# Side-chain substitutions in a minibinder against dephospho-CoA kinase

The starting design is a three-helix minibinder of 73 residues, modelled against dephospho-CoA kinase from an unclassified Chloroflexota bacterium. All structures and binding effects described here come from computational prediction, and none from laboratory measurement.

Target sequence: MGQGRRMTAYVIGVTGQLGSGKSTVAMLLREFGATAIDADDVTRDVMQPGQPAFSAIHAQFGRDILAEDGTIDRAKLGQKVFGDPQALRRLEQIVWPHVIARVLDVRAGMFDDSVLAVEAIKLLEAPLRRVCDEIWVTVAPRETLVSRVTGRGMAAAEARMRLGTQMSEAEYRRFATTVIDNTGDEKQLRRQVEEAWRRSQDRVKRRVTG

Starting binder sequence: LNEKMDKAIKNAEEAYFKKDIKKYKKYYKQFTDVYEEAENLGEEFSEETKERIANAFAVQHFFGGFFGVGKEK

Computed backbone of the complex, before any changes:
Amino acid sequence: MGQGRRMTAYVIGVTGQLGSGKSTVAMLLREFGATAIDADDVTRDVMQPGQPAFSAIHAQFGRDILAEDGTIDRAKLGQKVFGDPQALRRLEQIVWPHVIARVLDVRAGMFDDSVLAVEAIKLLEAPLRRVCDEIWVTVAPRETLVSRVTGRGMAAAEARMRLGTQMSEAEYRRFATTVIDNTGDEKQLRRQVEEAWRRSQDRVKRRVTG
Amino acid sequence: LNEKMDKAIKNAEEAYFKKDIKKYKKYYKQFTDVYEEAENLGEEFSEETKERIANAFAVQHFFGGFFGVGKEK
């Protein structure tokens, strides 16, 4: 008696520490057939003039964050929340419901046997986590994470600082339904993601047929 | 070291939001140098300074890392 329930696209959230390769995993999921979105890009989009979070941000932070033309001056807003963790938290609380609504809108337009991959840095800290049917966490040893980002030009001290401000690997693992070990080469990563994808597809099939 | 870090963070973020690339690079180096100094001495920053470091990175991420620095891939 599942009458009245509607199947919607299956949501895989993808997250992990700096340098762990979550964007690579999201790209592989797209290659295997998922629709992929970057929730951090959606966050920035919903704040634009004419977008749903704009009026609430203006109401919360006042006129001193506006440009001369009445749009939000991103530099002024950034400076208002810089050095004030509670102000940043208030901004996030305004924005996150609109990001969720946008993700749900994308999901609603998809077939019920399809997969929506959602990549986000703050996935586990945000209510967006509750939209996900699976949570995939990419992991790699700390020295590998540092080596990868320093290879891209980040100072080693900065990499260590950024990693020190994130959740630990153990904390990420507690939320993960799937752990993707990105320690090895690209072929090993692809094989892991493909295997995990097949298991997710089996779960999607059971949802739709059962 | 906490006061040095707090000042370096403030100066770097001001330069970043003003789009002053030369000052940003200068203060960014001070930022990383202070962190390396603390590591070399085996000293930890206070919880308040650690929170400011985390806030600085979160703000840069929220607004898209205007110059691409620190953006996670």

The binder's first helix lies against target Ala75, Gly78, Gln79 and Phe82, and its second against target Glu158, Arg160 and Met161. The third helix reaches both patches. It also sets binder Phe62 among target Thr43, Met47, Leu91, Glu92 and Val95, and binder Phe63 against target Arg74, Leu77 and Gly78. Each candidate is made from, and compared with, the best design so far, called the baseline.

(1) On a first computed look, E51F+F57D seems to hurt binding. In the baseline, binder Glu51 rests on target Pro85, and binder Phe57 on target Met161 and Arg162. The candidate cannot be placed reliably and is dropped. A charge beside the nonpolar methionine is a plausible cost, but the two substitutions are not separated.

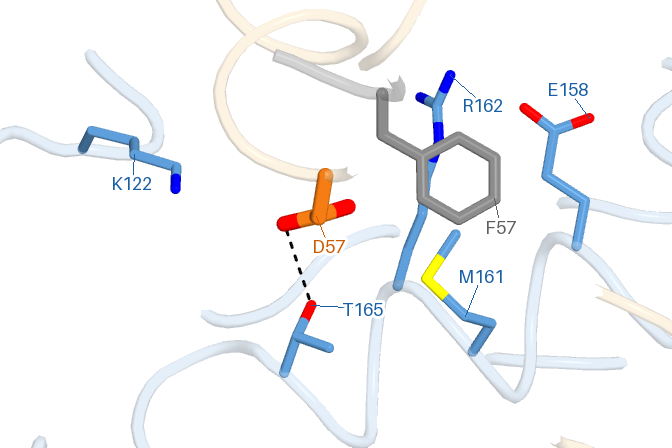
F57D near target Met161, Arg162 and Thr165, with the old side chain in gray, the new one in orange and target residues in blue. Throughout, dashed lines are the polar contacts of just the one model drawn; the text goes by what most predictions agree on, which may be fewer bonds.

(2) When introduced into this binder, F62N is predicted to impair binding. The original ring lies in a largely nonpolar patch that includes target Met47, Leu91 and Val95. A small, polar asparagine probably covers it poorly, although there is no dependable model of the new complex to confirm this. The baseline stands.

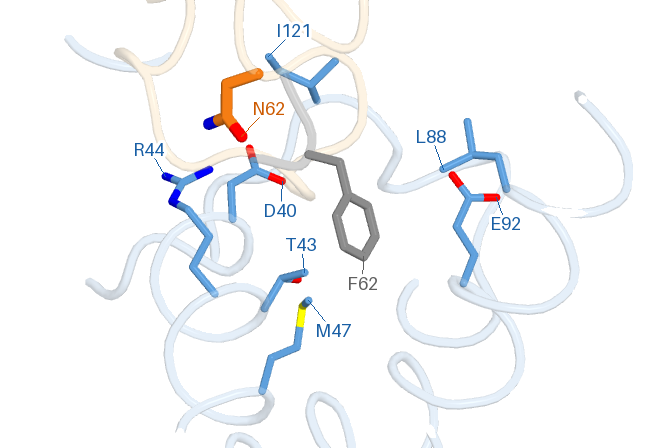
F62N, laid onto the earlier design's pose, near target Thr43, Met47 and Glu92.

(3) According to the prediction, the A54L+G64T variant binds worse than the baseline. Binder Ala54 sits against target Thr165, while Gly64, in a binder loop, only grazes target Arg44 and Arg74. Larger side chains could crowd either site, but the candidate's placement is too uncertain to tell. Neither is kept.

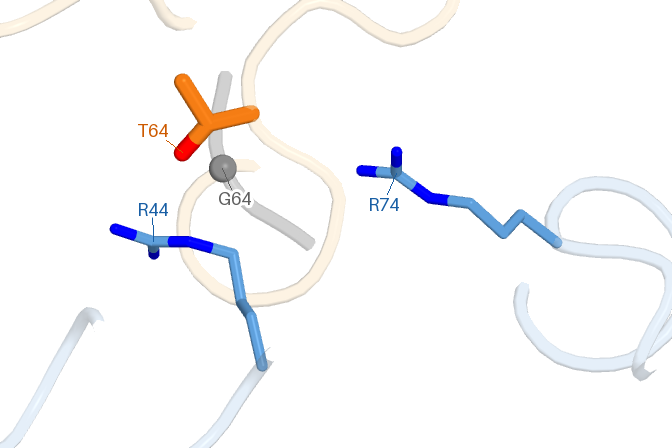
G64T beside target Arg44 and Arg74.

(4) The L1M+F57L+H61Q substitutions are roughly neutral for predicted affinity. Binder position 1 makes no lasting contact in either form. Leu57 keeps the ring's contacts with target Met161 and Arg162 and adds Thr165, whereas Gln61 gives up the histidine's hydrogen bonds to target Asp40 and Arg44. A gain and a loss may cancel, and the baseline is unchanged.

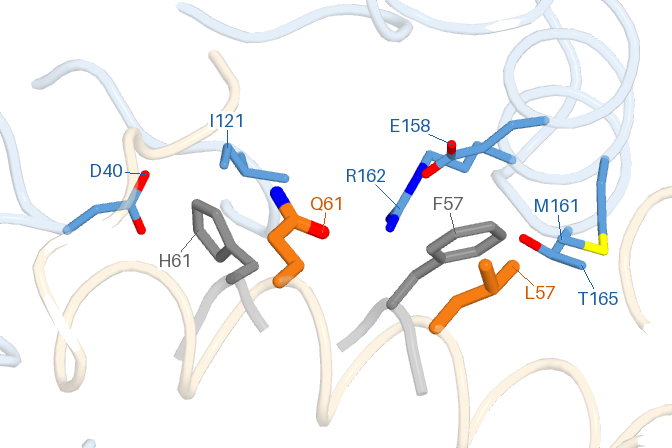
F57L and H61Q with target Asp40, Ile121, Met161, Arg162 and Thr165.

(5) In the model, N55F+E72I+K73R appears to weaken binding. Binder Asn55 hydrogen-bonds to the backbone of target Gly83, which a phenylalanine side chain cannot do. Binder Glu72 and Lys73 only brush the target, so position 55 is the likelier cause, though no reliable pose emerges to check. The candidate is set aside.

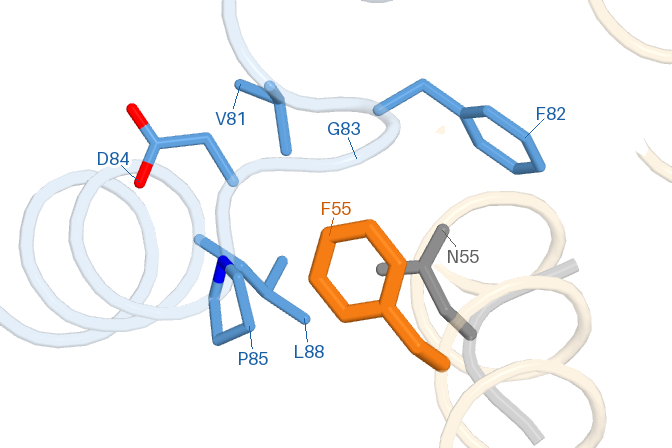
N55F beside the target stretch from Val81 to Pro85.

(6) Introducing Y28F+T32V+F57L improves predicted binding. On the binder's second helix, Phe28 loses the tyrosine's hydrogen bond to target Glu158 but still lies against it, and Val32 touches target Ala157 as well as Glu158. Binder Leu57 again reaches target Thr165. Closer nonpolar packing along this target helix may explain the gain, which cannot be assigned to one substitution. This candidate becomes the baseline.

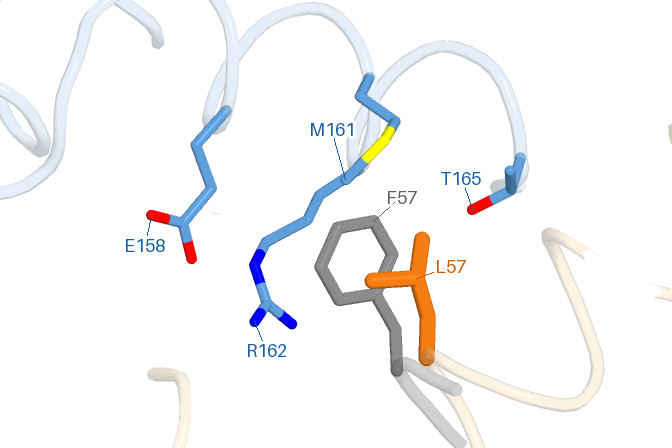
F57L with target Glu158, Met161, Arg162 and Thr165.

(7) The prediction has the E13D+E39P variant binding far worse than the baseline. Binder Asp13 still touches target Phe82, but Pro39 loses the glutamate's salt bridge and packing with target Arg160. Proline also lacks a backbone amide hydrogen and may distort the binder's second helix. The pair is discarded.

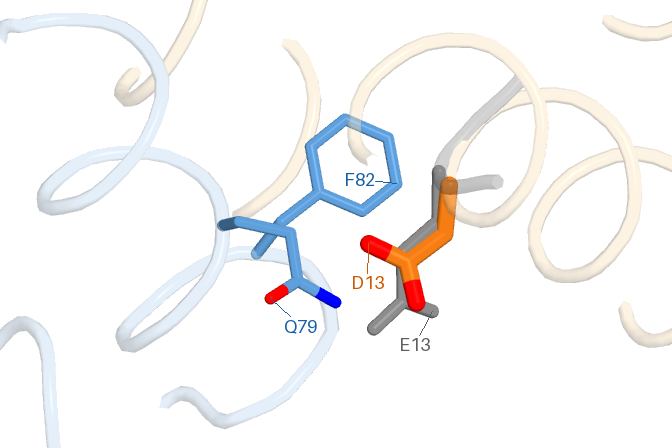
E13D near target Gln79 and Phe82.

(8) The F31M substitution greatly enhances predicted affinity. Both side chains lie against target Met161, so the visible gains are elsewhere: binder Phe28 now also reaches that methionine, binder Tyr24 meets target Phe82, and binder Tyr16 forms a backbone hydrogen bond with target Gln79. A flexible chain in place of a rigid ring may let the helices settle more closely. Met31 is carried forward.

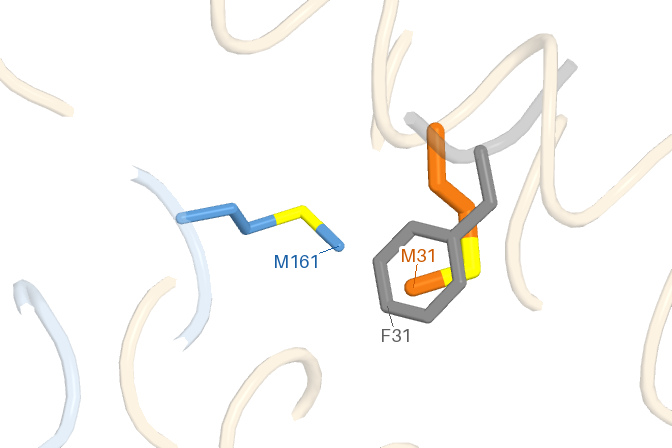
F31M against target Met161.

(9) As modelled, Y35L+A56G seems to hurt binding severely. Binder Tyr35 spans target Arg160 and Met161, whereas leucine reaches only the methionine. Binder Gly56 lacks the methyl group that rested on target Phe82, and backbone hydrogen bonds to target Gln79 disappear. Thinner packing on both patches, perhaps with a third helix loosened by glycine, is a likely cause. The baseline is retained.

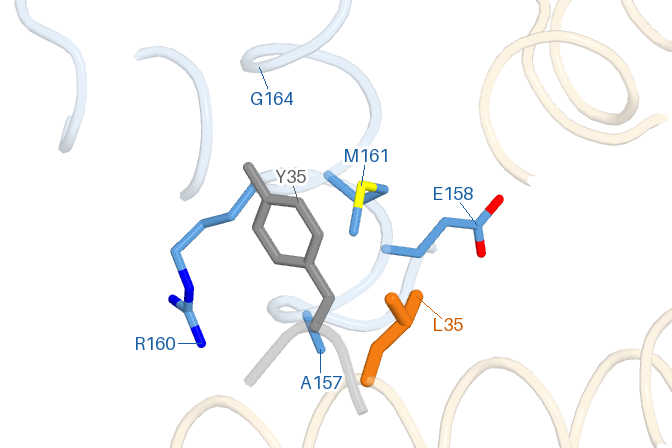
Y35L with target Ala157, Arg160 and Met161.

(10) When placed in this binder, Y35W+F62D has little net effect on predicted binding. Trp35 extends the tyrosine's coverage to target Gly164 and Thr165. Asp62 keeps a backbone hydrogen bond with target Arg74 but loses the ring's packing on Thr43, Met47 and Leu91, the last of which binder Phe63 takes up. The added contacts may offset the missing ring. The baseline does not change.

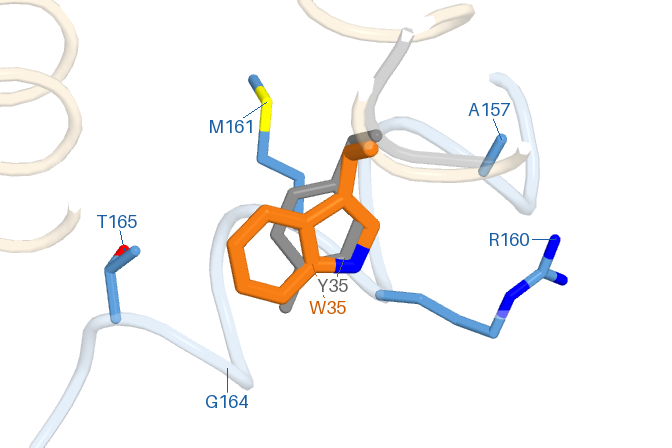
Y35W with target Arg160, Met161, Gly164 and Thr165.

(11) The E36W+E51L+F63Q variant is computed to bind far worse than the baseline. Replacing the two binder glutamates removes salt bridges to target Arg160 and Arg89. Binder Gln63 hardly reaches target Arg74, where phenylalanine also covered Leu77, Gly78 and Val81, and the whole binder shifts. Lost charge pairing and lost nonpolar contact may both contribute, and none of the three is kept.

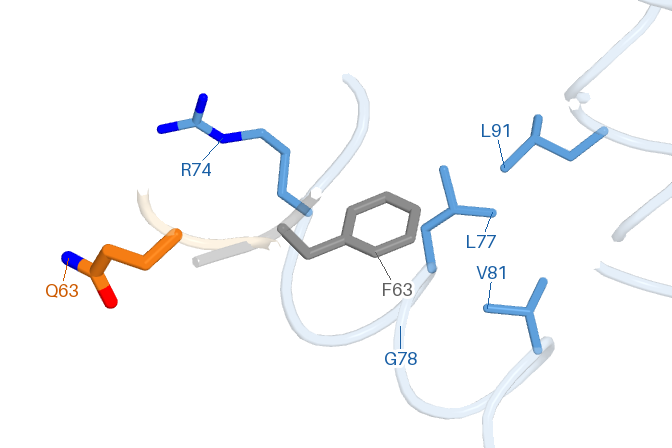
F63Q near target Arg74, Leu77, Gly78 and Val81.

(12) The N55Y+F62E substitutions reduce expected affinity. Binder Tyr55 preserves hydrogen bonds to the backbone of target Val81 and Gly83 and adds one to Asp84. Binder Glu62 gains a salt bridge with target Arg74 but leaves Thr43, Met47 and Leu91. The new polar contacts apparently do not repay the lost ring, so the baseline holds.

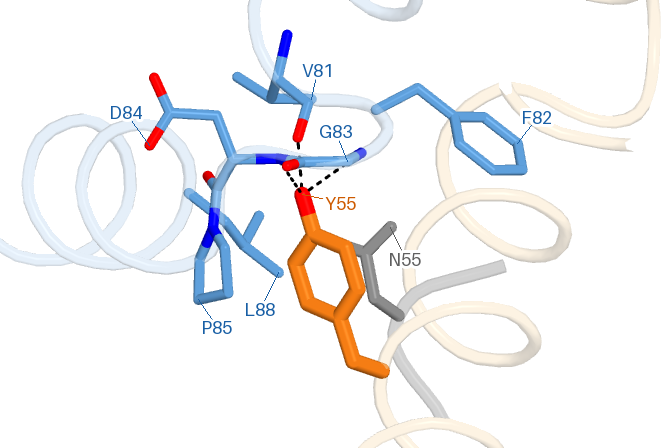
N55Y with target Val81, Gly83, Asp84, Pro85 and Leu88.

(13) A computed check of Q60W suggests weaker binding. Binder Gln60 hydrogen-bonds to target Arg162. Tryptophan abandons that bond and lies on target Phe82, which loses its contacts with binder Tyr16 and Tyr24. The large ring seems to trade a polar interaction for surface that was already covered. Gln60 stays.

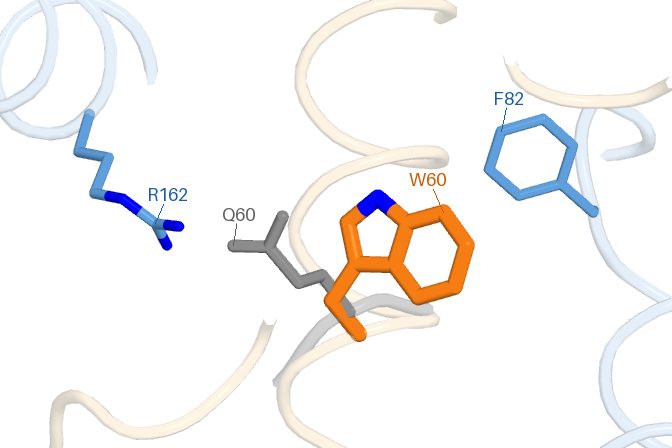
Q60W with target Phe82 and Arg162.

(14) Once introduced, E37K+E51K+A54K impairs modelled binding. Binder position 37 has no stable contact before or after. Lys54 pairs with target Glu125 and still touches Thr165, but Lys51 loses the salt bridge to target Arg89 and most of the contact with Pro85. Reversing the charge near that arginine may outweigh the new pair. The candidate is not adopted.

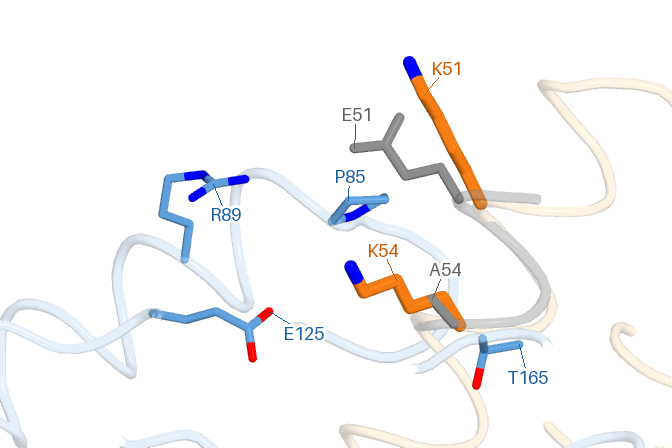
A54K and E51K with target Pro85, Arg89, Glu125 and Thr165.

(15) According to the model, the F28A+F63V variant binds far worse than the baseline. Binder Ala28 no longer reaches target Glu158 or Met161, and binder Met31 also comes off that methionine. Val63 makes a backbone hydrogen bond with target Arg74 but packs only against Leu77. Removing both rings probably leaves the two patches underfilled, and both phenylalanines are retained.

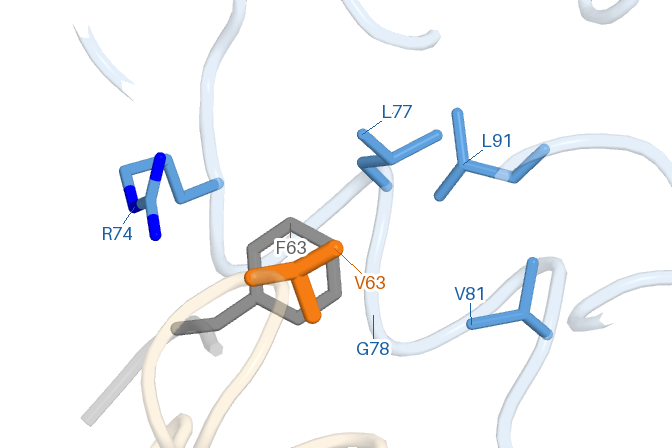
F63V near target Arg74, Leu77, Gly78 and Val81.

(16) The M31I+A54T substitutions lower predicted affinity. Binder Ile31 still meets target Met161, but Thr54 only skims target Thr165, and binder Tyr35 loses target Arg160. Both new side chains branch close to the backbone and may fit these helical sites less easily, although the contacts explain the result only in part. The baseline remains.

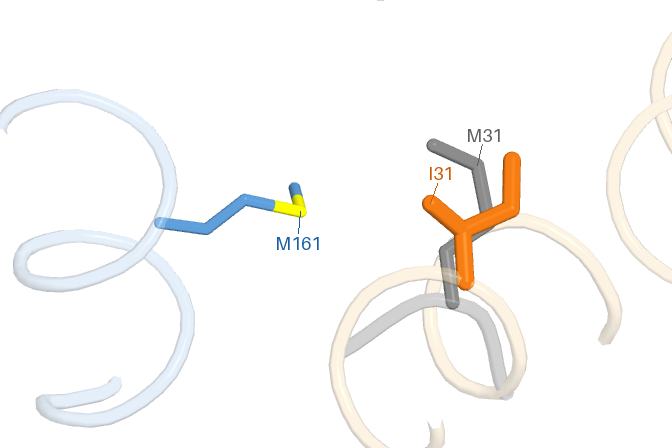
M31I against target Met161.

(17) On computed evidence, E13Y+Y16V seems to help binding. In the binder's first helix, Tyr13 offers target Phe82 an aromatic neighbour in place of a carboxylate. Val16 rests on target Ala75, where the tyrosine had touched Gly78, Gln79 and Phe82, and binder Lys19 gains a salt bridge with target Asp73. The helix may sit better despite losing hydrogen bonds to target Gln79. Both substitutions enter the baseline, with their separate effects unknown.

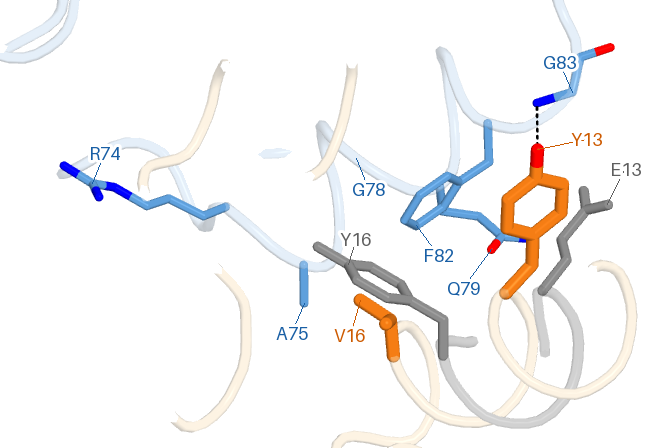
Y16V and E13Y with target Ala75, Gly78, Gln79 and Phe82.

(18) Added to this binder, Y13L+E72W leaves predicted binding about the same. Leu13 keeps contact with target Phe82 and adds Gln79, suggesting that a ring is not essential there. In the binder's tail, Trp72 exchanges a salt bridge with target Arg152 for packing against it, and still touches target Met154. The baseline is kept.

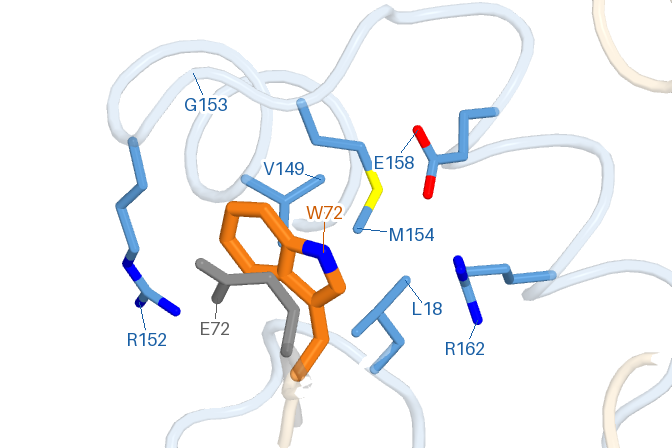
E72W near target Leu18, Arg152 and Met154.

The best design overall is candidate 17, which carries E13Y+Y16V+Y28F+F31M+T32V+F57L and is predicted to bind far better than the starting design.

Final binder sequence: LNEKMDKAIKNAYEAVFKKDIKKYKKYFKQMVDVYEEAENLGEEFSEETKERIANALAVQHFFGGFFGVGKEK

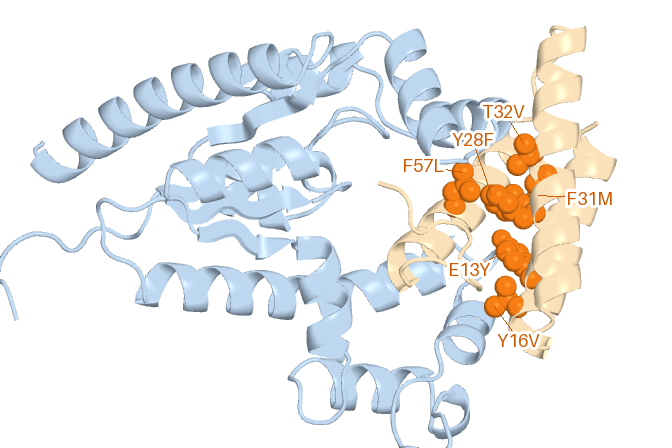
The final complex, with the target in pale blue, the binder in pale orange and side chains that differ from the start as orange spheres.

Against the target helix around Met161, the predictions favor a nonpolar binder face made of Phe28, Met31, Val32 and Leu57, with a large aromatic residue at position 35. Methionine at 31 is the only gain traced to a single substitution. Near target Phe82 and Ala75, they favor tyrosine or leucine at binder position 13 together with Val16, and alanine at 56. Phenylalanine is preferred at binder position 63, against target Leu77 and Gly78, and at 62, against target Met47 and Leu91, although aspartate at 62 is tolerated in combination with Trp35.

Around this packing, the favored designs keep binder Asn55 and Gln60 for hydrogen bonds to target Gly83 and Arg162, glutamates at 36 and 39 opposite target Arg160, and glutamate at 51. The predictions disfavor asparagine at binder position 62 and tryptophan at 60. With less certainty, because these changes come in combinations, they also argue against proline or glycine in the contacting helices, aspartate at 57, anything larger than alanine at 54, and smaller replacements for the rings at 28, 35 and 63.